Designing an antibody against a Nitrospinaceae signal transduction protein

The target is a signal transduction protein from Nitrospinaceae, or possibly one domain of it.

Target sequence: MESIESQMTTPVINIYSEATAKEAAQLMKEKRIGSLLIKGYEGYVGIVSEKDLLYKVVGEDLPPNTVRLSSIMTESILSIEKTASSSKASILMLKYKINHLAITENDDIVGILSIKDLVHTKEKQSS

The binder is an antibody Fv, starting from: VH: EVKLDETGGGLVQPGRPMKLSCVASGFIFREYNMNWVRQSPEKGLEWVAQIKARSEGYETYYSDSVKGRFTISRDDSKSSVYLQMNNLRAEDMGIYYCTSYKRVNEYWGQGTLVTVSA VL: DVVMTQTPLSLPVSLGDQASISCRSSQSYELVQINTNLHWYLQKPGQSPKLLIYKVSNRYSGVPDRFSGSGSGTDFTLKISRVEAEDLGVYFCSQTIMFETTFGGGTKLEIK

Predicted starting complex, target first:
């Protein structure tokens, strides 16, 4: 049984809220990740995902280099302790219709778990 | 001037349907998430349902107490949000408020009374 | 499922008194939302609830500075430094986790 800690993406890839949607898309492409934590002045203030870029930028016909992440980010990001089971994480993602969870250790965000990471767990399971 | 006007409440027998409407003005309706919140003396304030703004794909969410019986919908061209309530029960009785939310802006309507009585 | 517990249920005061209302969330520490969406409302008779404080400590537009909110984790407080007649009514807290909002049972602020 694999833990969330072994399946999460770490270190946390992040970007400042003043950055543009274009810069976020470029970073997601370069790091091959589907979401970024958004930094403000006093820590993380939200998350932006591929879905946010699709719905709030492309789907609204906005030029990506003119859209600030603070205007499209999701401020309501759910987190779970790194010691929780991957089954609990999967259930929460289904319940809240989300594809990403922040992972915490002692109230600090230490990683991001995506639903894709949980699918790939079966491929990496046991030898 | 922001205004949310709920209509459609009234007396209904248990097991029967009812549809509530809320017409908004004074803000860009398509940009706001919309909710229904109800209030009764027995249970106080209870969130009922949410429908997300256009930019969030119009996703819908329901409290467990109404899931499968109620349907929230919106029509951005009419600046309106609706609540279709099926199979009404006595515990659904109360004042139903239409609310809107975008970042720091939150607005509440005056409410419409739903009475469920045999 | 989050439960919001308010205390006291009734708070009799004299005008000019300081008032303090408590709200406790049953939210699990294992499951936390970034940026606490804990809000305070005042409902006067015959009116809908009106937002006073959002996200723990931020006063909503037009709210006097005698209202203040504080707290963290699961314990939150609304304070009124000098109660005025227009402050009387029922106070509610709420917490939103993702799309789901849960309200406290209310605290009636009344004269005496």
């Amino acid at each position: 049984m694999e833990s969330i800690e072994s399946q999460m993406t770490t270190p946390v890839i992040n970007i400042y809220s003043e950055a543009t949607a274009k810069e976020a898309a470029q970073l997601m492409k370069e790091k091959r990740i589907g979401s970024l934590l958004i930094k403000g002045y006093e820590g993380y203030v939200g998350i932006v995902s591929e879905k946010d870029l699709l719905y709030k930028v492309v789907g609204e016909d906005l030029p990506p280099n003119t859209v600030r992440l603070s205007s499209i980010m999701t401020e309501s990001i759910l987190s779970i302790e790194k010691t929780a089971s991957s089954s609990k994480a999967s259930i929460l993602m289904l319940k809240y219709k989300i594809n990403h969870l922040a992972i915490t250790e002692n109230d600090d965000i230490v990683g991001i778990l995506s639903i894709k990471d949980l699918v790939h767990t079966k491929e990496k399971q046991s030898s | 001037e922001v205004k949310l006007d709920e209509t459609g409440g009234g007396l209904v027998q248990p097991g029967r349907p009812m549809k509530l409407s809320c017409v908004a003005s004074g803000f860009i309706f398509r940009e706001y998430n919309m909710n229904w919140v109800r209030q009764s003396p027995e249970k106080g304030l209870e969130w009922v349902a949410q429908i997300k703004a256009r930019s969030e794909g119009y996703e819908t969410y329901y409290s467990d107490s109404v899931k499968g019986r109620f349907t929230i919908s919106r029509d951005d061209s009419k600046s309106s949000v609706y609540l279709q309530m099926n199979n009404l029960r006595a515990e659904d009785m109360g004042i139903y408020y239409c609310t809107s939310y975008k970042r720091v802006n939150e607005y509440w309507g005056q409410g419409t009374l739903v009475t469920v009585s045999a | 499922d989050v439960v919001m517990t308010q205390t006291p249920l009734s708070l009799p005061v004299s005008l000019g008194d300081q008032a303090s209302i408590s709200c406790r969330s049953s939210q699990s520490y294992e499951l936390v939302q970034i940026n606490t969406n804990l809000h305070w409302y005042l409902q006067k008779p015959g009116q809908s609830p009106k937002l006073l404080i959002y996200k723990v400590s931020n006063r909503y537009s037009g709210v006097p500075d005698r209202f203040s909110g504080s707290g963290s984790g699961t314990d939150f407080t609304l304070k009124i430094s000098r109660v005025e007649a227009e402050d009387l009514g029922v106070y509610f807290c709420s917490q939103t986790i993702m799309f789901e909002t849960t309200f406290g049972g209310g605290t009636k602020l009344e004269i005496k």

The site combines a hydrophobic patch, including target L78, L92 and Y96, with exposed backbone at I77 and S79 and charged residues such as K51, E60, E75 and K88.

Binder residues are marked heavy-chain or light-chain and numbered sequentially along each chain; all others are the target's. Every structure and outcome here is computed, with no measured affinity behind it. Each step edits the working design, meaning the best so far.

1. Where does light-chain E30D+V32K stand against the starting design? In CDR-L1, the glutamate pairs with K88 and bonds backbone to backbone with E81, as the valine does with S79. About level in predicted binding, so neither edit stays. Aspartate keeps the K88 salt bridge but loses the E81 bond, while lysine pairs with E81 and D107. Gains and losses may cancel.

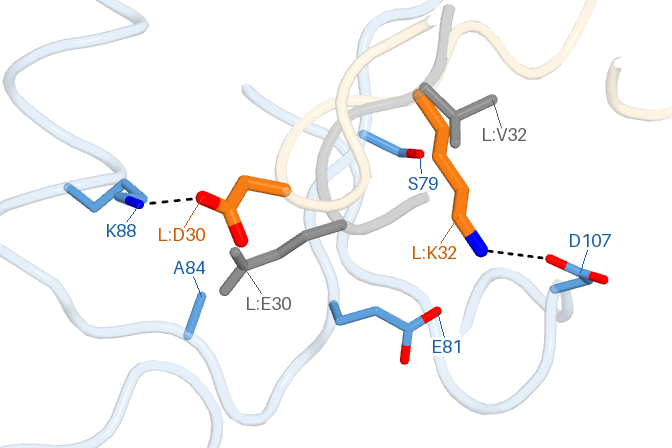
Light-chain E30D+V32K near target S79, E81, K88 and D107, with old side chains gray, new ones orange and target residues blue. Dashes in these pictures mark polar contacts in a single prediction; the text follows the consensus of the predictions, so the two can differ.

2. Would light-chain E30N+L31Y be worth keeping? It replaces that same glutamate and a leucine resting against L78 and L92. Yes, predicted binding improves, and this becomes the working design. Asparagine touches K88 without the salt bridge or E81 bond. Tyrosine keeps the leucine's contacts, reaches I80 and hydrogen-bonds to Y96, so fuller coverage of the patch may outweigh the losses.

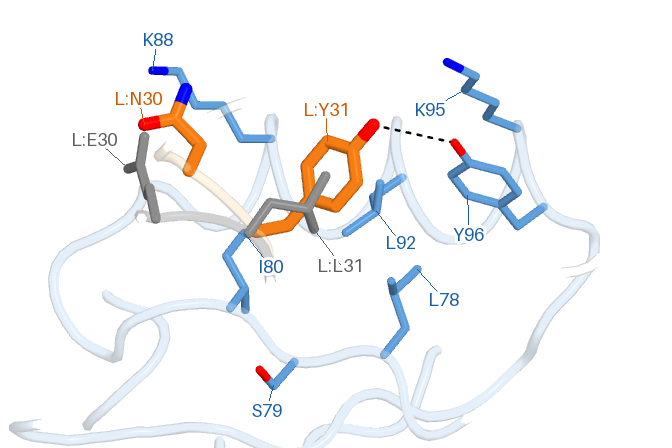
Light-chain E30N+L31Y beside target L78, I80, K88, L92 and Y96.

3. Does light-chain N35D+F99I outperform the working design? The asparagine currently bonds to the backbone of E75, and the CDR-L3 phenylalanine lies against Y96. No, it is predicted to bind far worse and is dropped. Aspartate puts a negative charge beside E75, and isoleucine finds no lasting contact. Repulsion and lost packing probably both contribute.

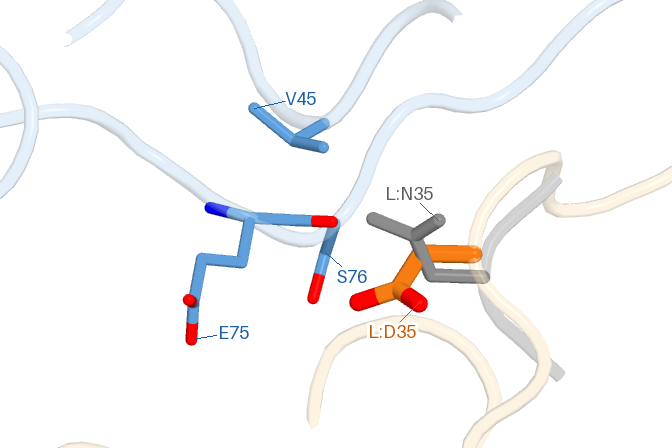
Light-chain N35D near target V45, E75 and S76.

4. What is the effect of light-chain N30E+Y31I? The asparagine touches K88, while the tyrosine covers the patch and bonds to Y96. Neutral, by prediction, so the working design stands. Glutamate recovers its K88 bridge and E81 bond, and isoleucine meets I80, K88 and L92. These may compensate for the tyrosine's missing contacts.

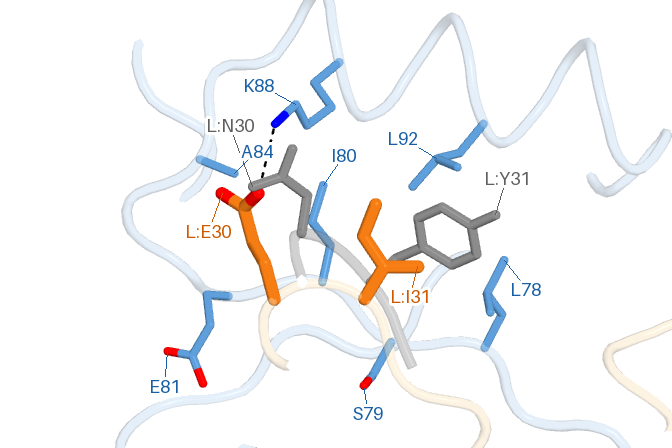
Light-chain N30E+Y31I among target I80, E81, K88 and L92.

5. Imagine heavy-chain E59W + light-chain E100W: how would affinity compare? The first glutamate, in CDR-H2, pairs with K51; the second, in CDR-L3, grazes K95 and Y96. Predicted affinity is lower, and both edits are discarded. The tryptophans settle against Y55 and K95 respectively, but this packing apparently cannot repay the lost salt bridge.

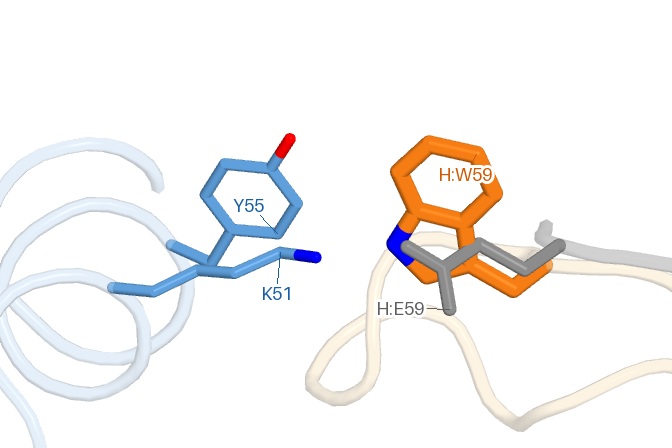
Heavy-chain E59W with target K51 and Y55.

6. Does heavy-chain G57L + light-chain V32T+I97F hurt binding? The glycine skims Y55, the valine holds S79 through its backbone, and the isoleucine contacts Y96. Yes, modelled binding weakens, so none is kept. Leucine meets Y55, threonine bonds to S79, and phenylalanine spans L78 and Y96. However, heavy-chain E59 loses K51, heavy-chain Y61 loses K97 and light-chain F99 loses Y96, suggesting that the added bulk unsettles neighbours.

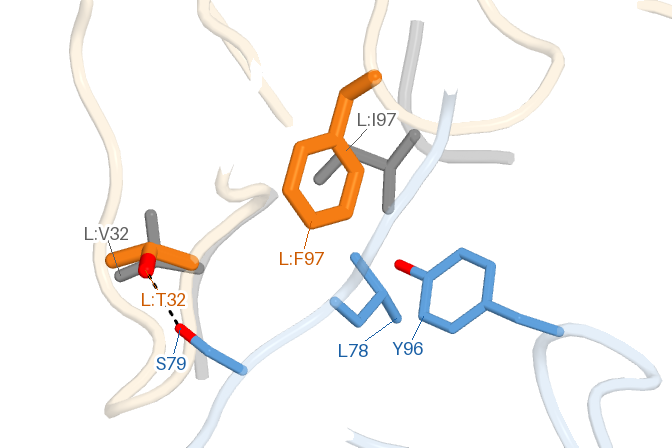
Light-chain V32T+I97F beside target L78, S79 and Y96.

7. Where does heavy-chain E59F + light-chain V32S place, given that the glutamate bridges to K51 and the valine's backbone bonds to S79? Behind the working design in predicted binding, so it is set aside. Serine preserves the backbone pairing, while phenylalanine trades K51 for Y55, and light-chain Y31 slips off L78. Again, a ring seems a poor substitute for that charge pair.

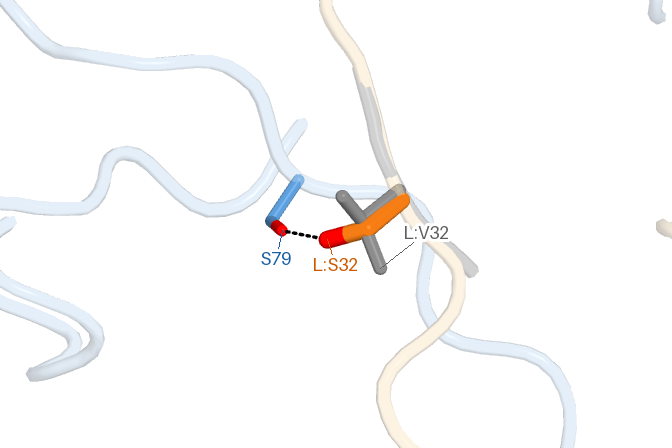
Light-chain V32S next to target S79.

8. Would heavy-chain R54W+E59T + light-chain Y31M be worth adopting? The CDR-H2 arginine and glutamate pair with E60 and K51, and the tyrosine covers the hydrophobic patch. No, predicted binding falls sharply. Neither new heavy-chain residue holds a stable contact, and methionine retains only L78. Losing salt bridges and packing together probably explains the size of the drop.

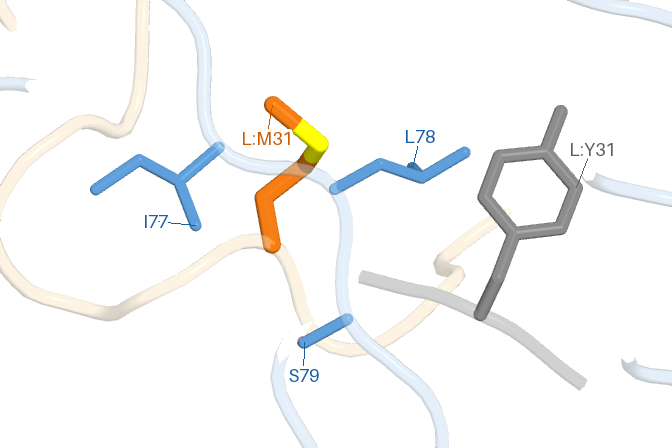
Light-chain Y31M near target I77, L78 and S79, with the old binder laid onto the new pose.

9. Does light-chain Y31I+N35F+I97L beat the working design? The tyrosine sits on the patch, the asparagine bonds to the E75 backbone, and the isoleucine touches Y96. No, it is predicted to underperform and is dropped. Phenylalanine lies against V45 and E75, and leucine against L78 and Y96, but the new isoleucine keeps only L92. Lost hydrogen bonds and thinner patch coverage may be responsible, although step 4 tolerates this isoleucine in different company.

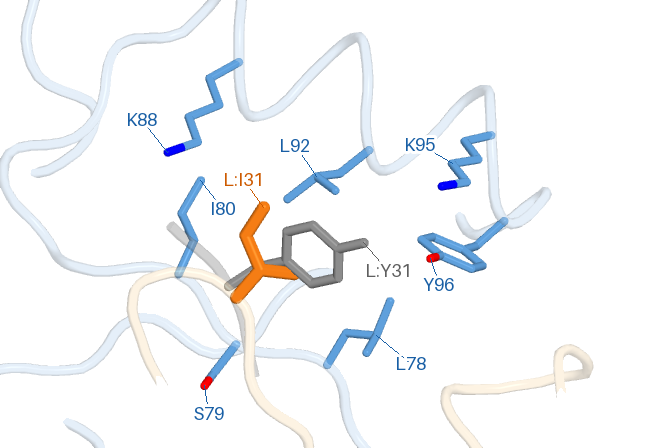
Light-chain Y31I among target L78, I80, L92 and Y96.

10. What does light-chain V32K+M98A do to binding? The valine pairs with the S79 backbone, and the CDR-L3 methionine lies across S76, L78 and Y96. Positive, by prediction, and both edits join the working design. The pose shifts: alanine touches Y96, lysine only brushes D107, and light-chain Y29 takes over the S79 bond and meets L92 as light-chain Y31 leaves L78 and L92. The smaller side chain may let the antibody reseat, though neither edit is tested alone.

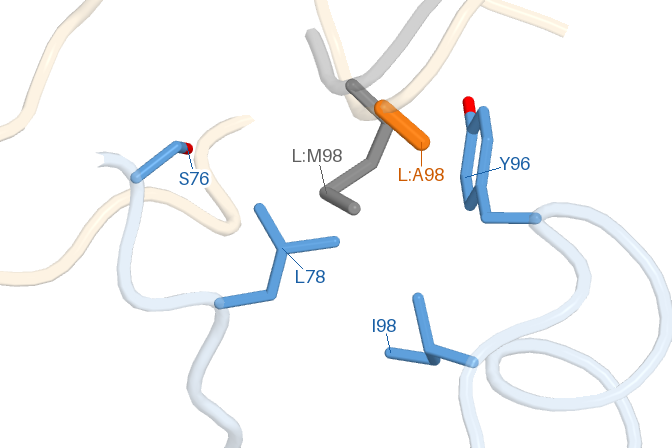
Light-chain M98A with target S76, L78, Y96 and I98.

11. How would affinity compare with heavy-chain R103L + light-chain F99Q? The CDR-H3 arginine pairs with E75 and bonds to the backbones of S70 and S71; the phenylalanine contacts Y96 and K97. Computed affinity is lower, so the working design stays. Leucine merely grazes E75, as glutamine does Y96. The likely cost is removing charge from a polar spot and a ring from an aromatic one.

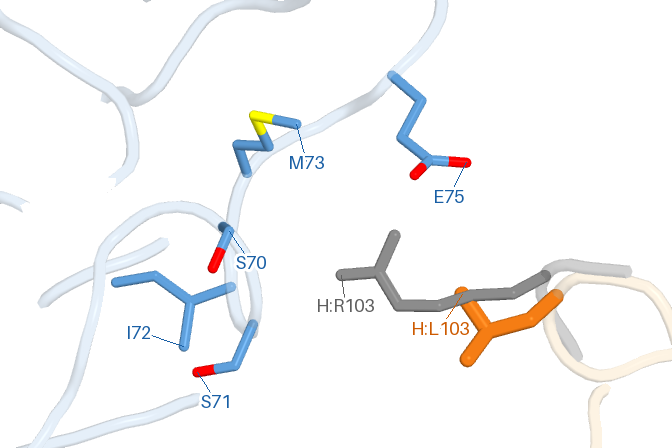
Heavy-chain R103L near target S70, S71 and E75.

12. Does heavy-chain R103D + light-chain A98F harm binding? The arginine holds S70, S71 and E75, and the alanine touches Y96. Yes, predicted binding declines, and the pair is rejected. Phenylalanine reaches T74, L78, Y96 and I98, but aspartate has no steady partner. An acid cannot replace the arginine's pairing with E75, and the extra packing seems insufficient to compensate.

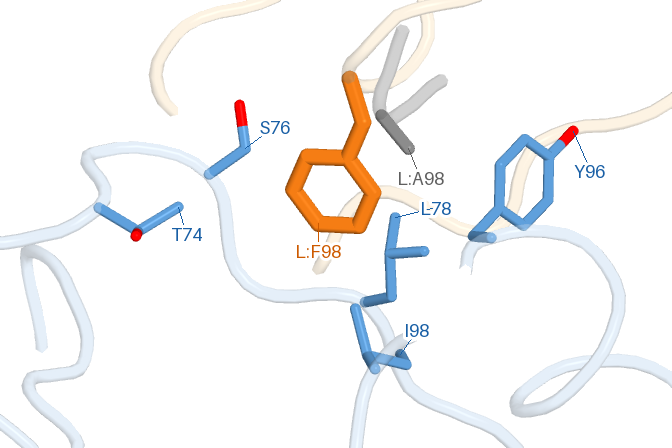
Light-chain A98F among target T74, L78, Y96 and I98.

13. Where does heavy-chain R103K + light-chain N30D+E100L stand? The arginine holds the same polar spot, the asparagine now bonds to S76, and the glutamate skims K95 and Y96. Ahead in predicted binding, so all three edits carry forward. Lysine keeps E75 and S70, aspartate pairs with K88, and leucine rests on Y96. The pose shifts, returning light-chain Y31 to L78, L92 and Y96 while light-chain Y29 releases S79 and L92. Matched charges and added packing plausibly act together.

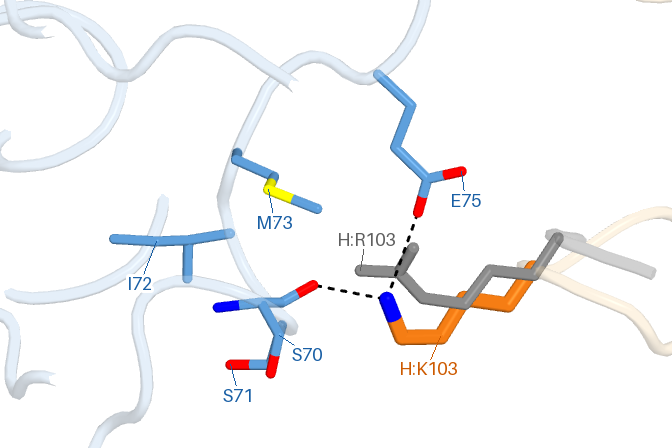
Heavy-chain R103K beside target S70, S71 and E75.

14. Is light-chain D30A+Y31F worth keeping? The aspartate pairs with K88, and the tyrosine contacts L78 and L92 while bonding to Y96. Not especially: predicted binding barely changes, and the working design stays. Alanine gives up the salt bridge, while phenylalanine nestles against L78, L92 and Y96. This suggests that the bridge and hydroxyl are dispensable when the ring packs well.

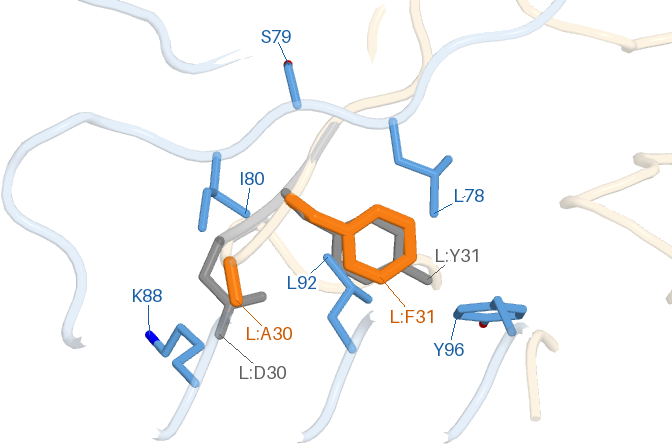
Light-chain D30A+Y31F near target L78, K88, L92 and Y96.

15. Does heavy-chain S55Q+E56L + light-chain K32Y outperform the working design? The serine touches K56 and E60, the glutamate pairs with K56, and the lysine now bonds to the S79 backbone and pairs with D107. No, predicted binding is far worse, and the edits are dropped. Glutamine makes only glancing contacts, leucine meets I72, and tyrosine keeps just the backbone bond. Heavy-chain R54 also loses E60, and light-chain K55 loses E75, so widespread loss of salt bridges is the likely cause.

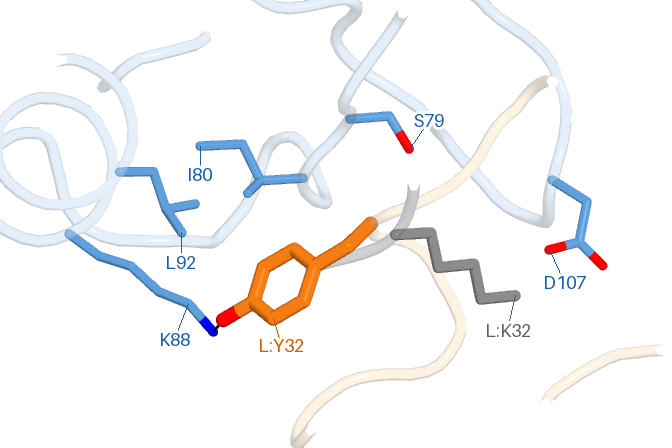
Light-chain K32Y with target S79, I80 and D107.

The best design overall comes from step 13 and is predicted to bind far better than the start, with a confidently modelled interface. It carries heavy-chain R103K + light-chain E30D+L31Y+V32K+M98A+E100L.

Final sequence: VH: EVKLDETGGGLVQPGRPMKLSCVASGFIFREYNMNWVRQSPEKGLEWVAQIKARSEGYETYYSDSVKGRFTISRDDSKSSVYLQMNNLRAEDMGIYYCTSYKKVNEYWGQGTLVTVSA VL: DVVMTQTPLSLPVSLGDQASISCRSSQSYDYKQINTNLHWYLQKPGQSPKLLIYKVSNRYSGVPDRFSGSGSGTDFTLKISRVEAEDLGVYFCSQTIAFLTTFGGGTKLEIK

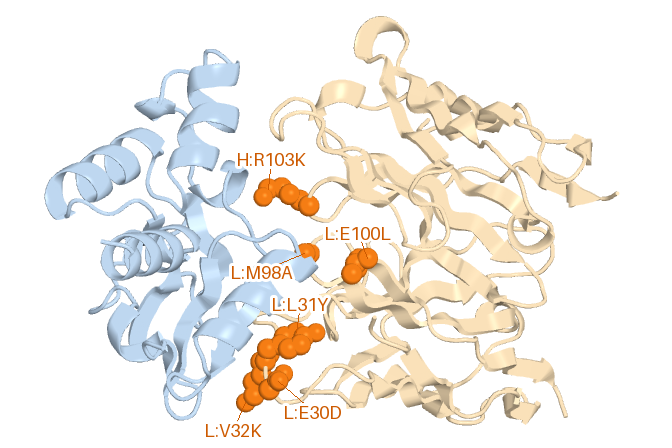
The whole final complex, with the target pale blue, the binder pale orange and side chains that differ from the start as orange spheres.

So what does this target want? The predictions favor hydrophobic cover over L78, L92 and Y96. Light-chain position 31 suits tyrosine or phenylalanine, with isoleucine tolerated in one setting. Light-chain I97, A98, F99 and L100 gather around Y96, and variants that enlarge the alanine or replace the phenylalanine fall behind. Light-chain K32 and I34 pair with the target backbone at S79 and I77, the lysine also reaching D107, while light-chain position 30 is forgiving.

Around that core, the predictions favor complementary charges: heavy-chain R54 for E60, heavy-chain E56 for K56, heavy-chain E59 for K51, and lysine or arginine at heavy-chain position 103, alongside light-chain K55, for E75. They argue against placing an acid near E75 or trading these salt bridges for hydrophobic bulk. Because every step combines edits, these preferences remain inferences from patterns across variants.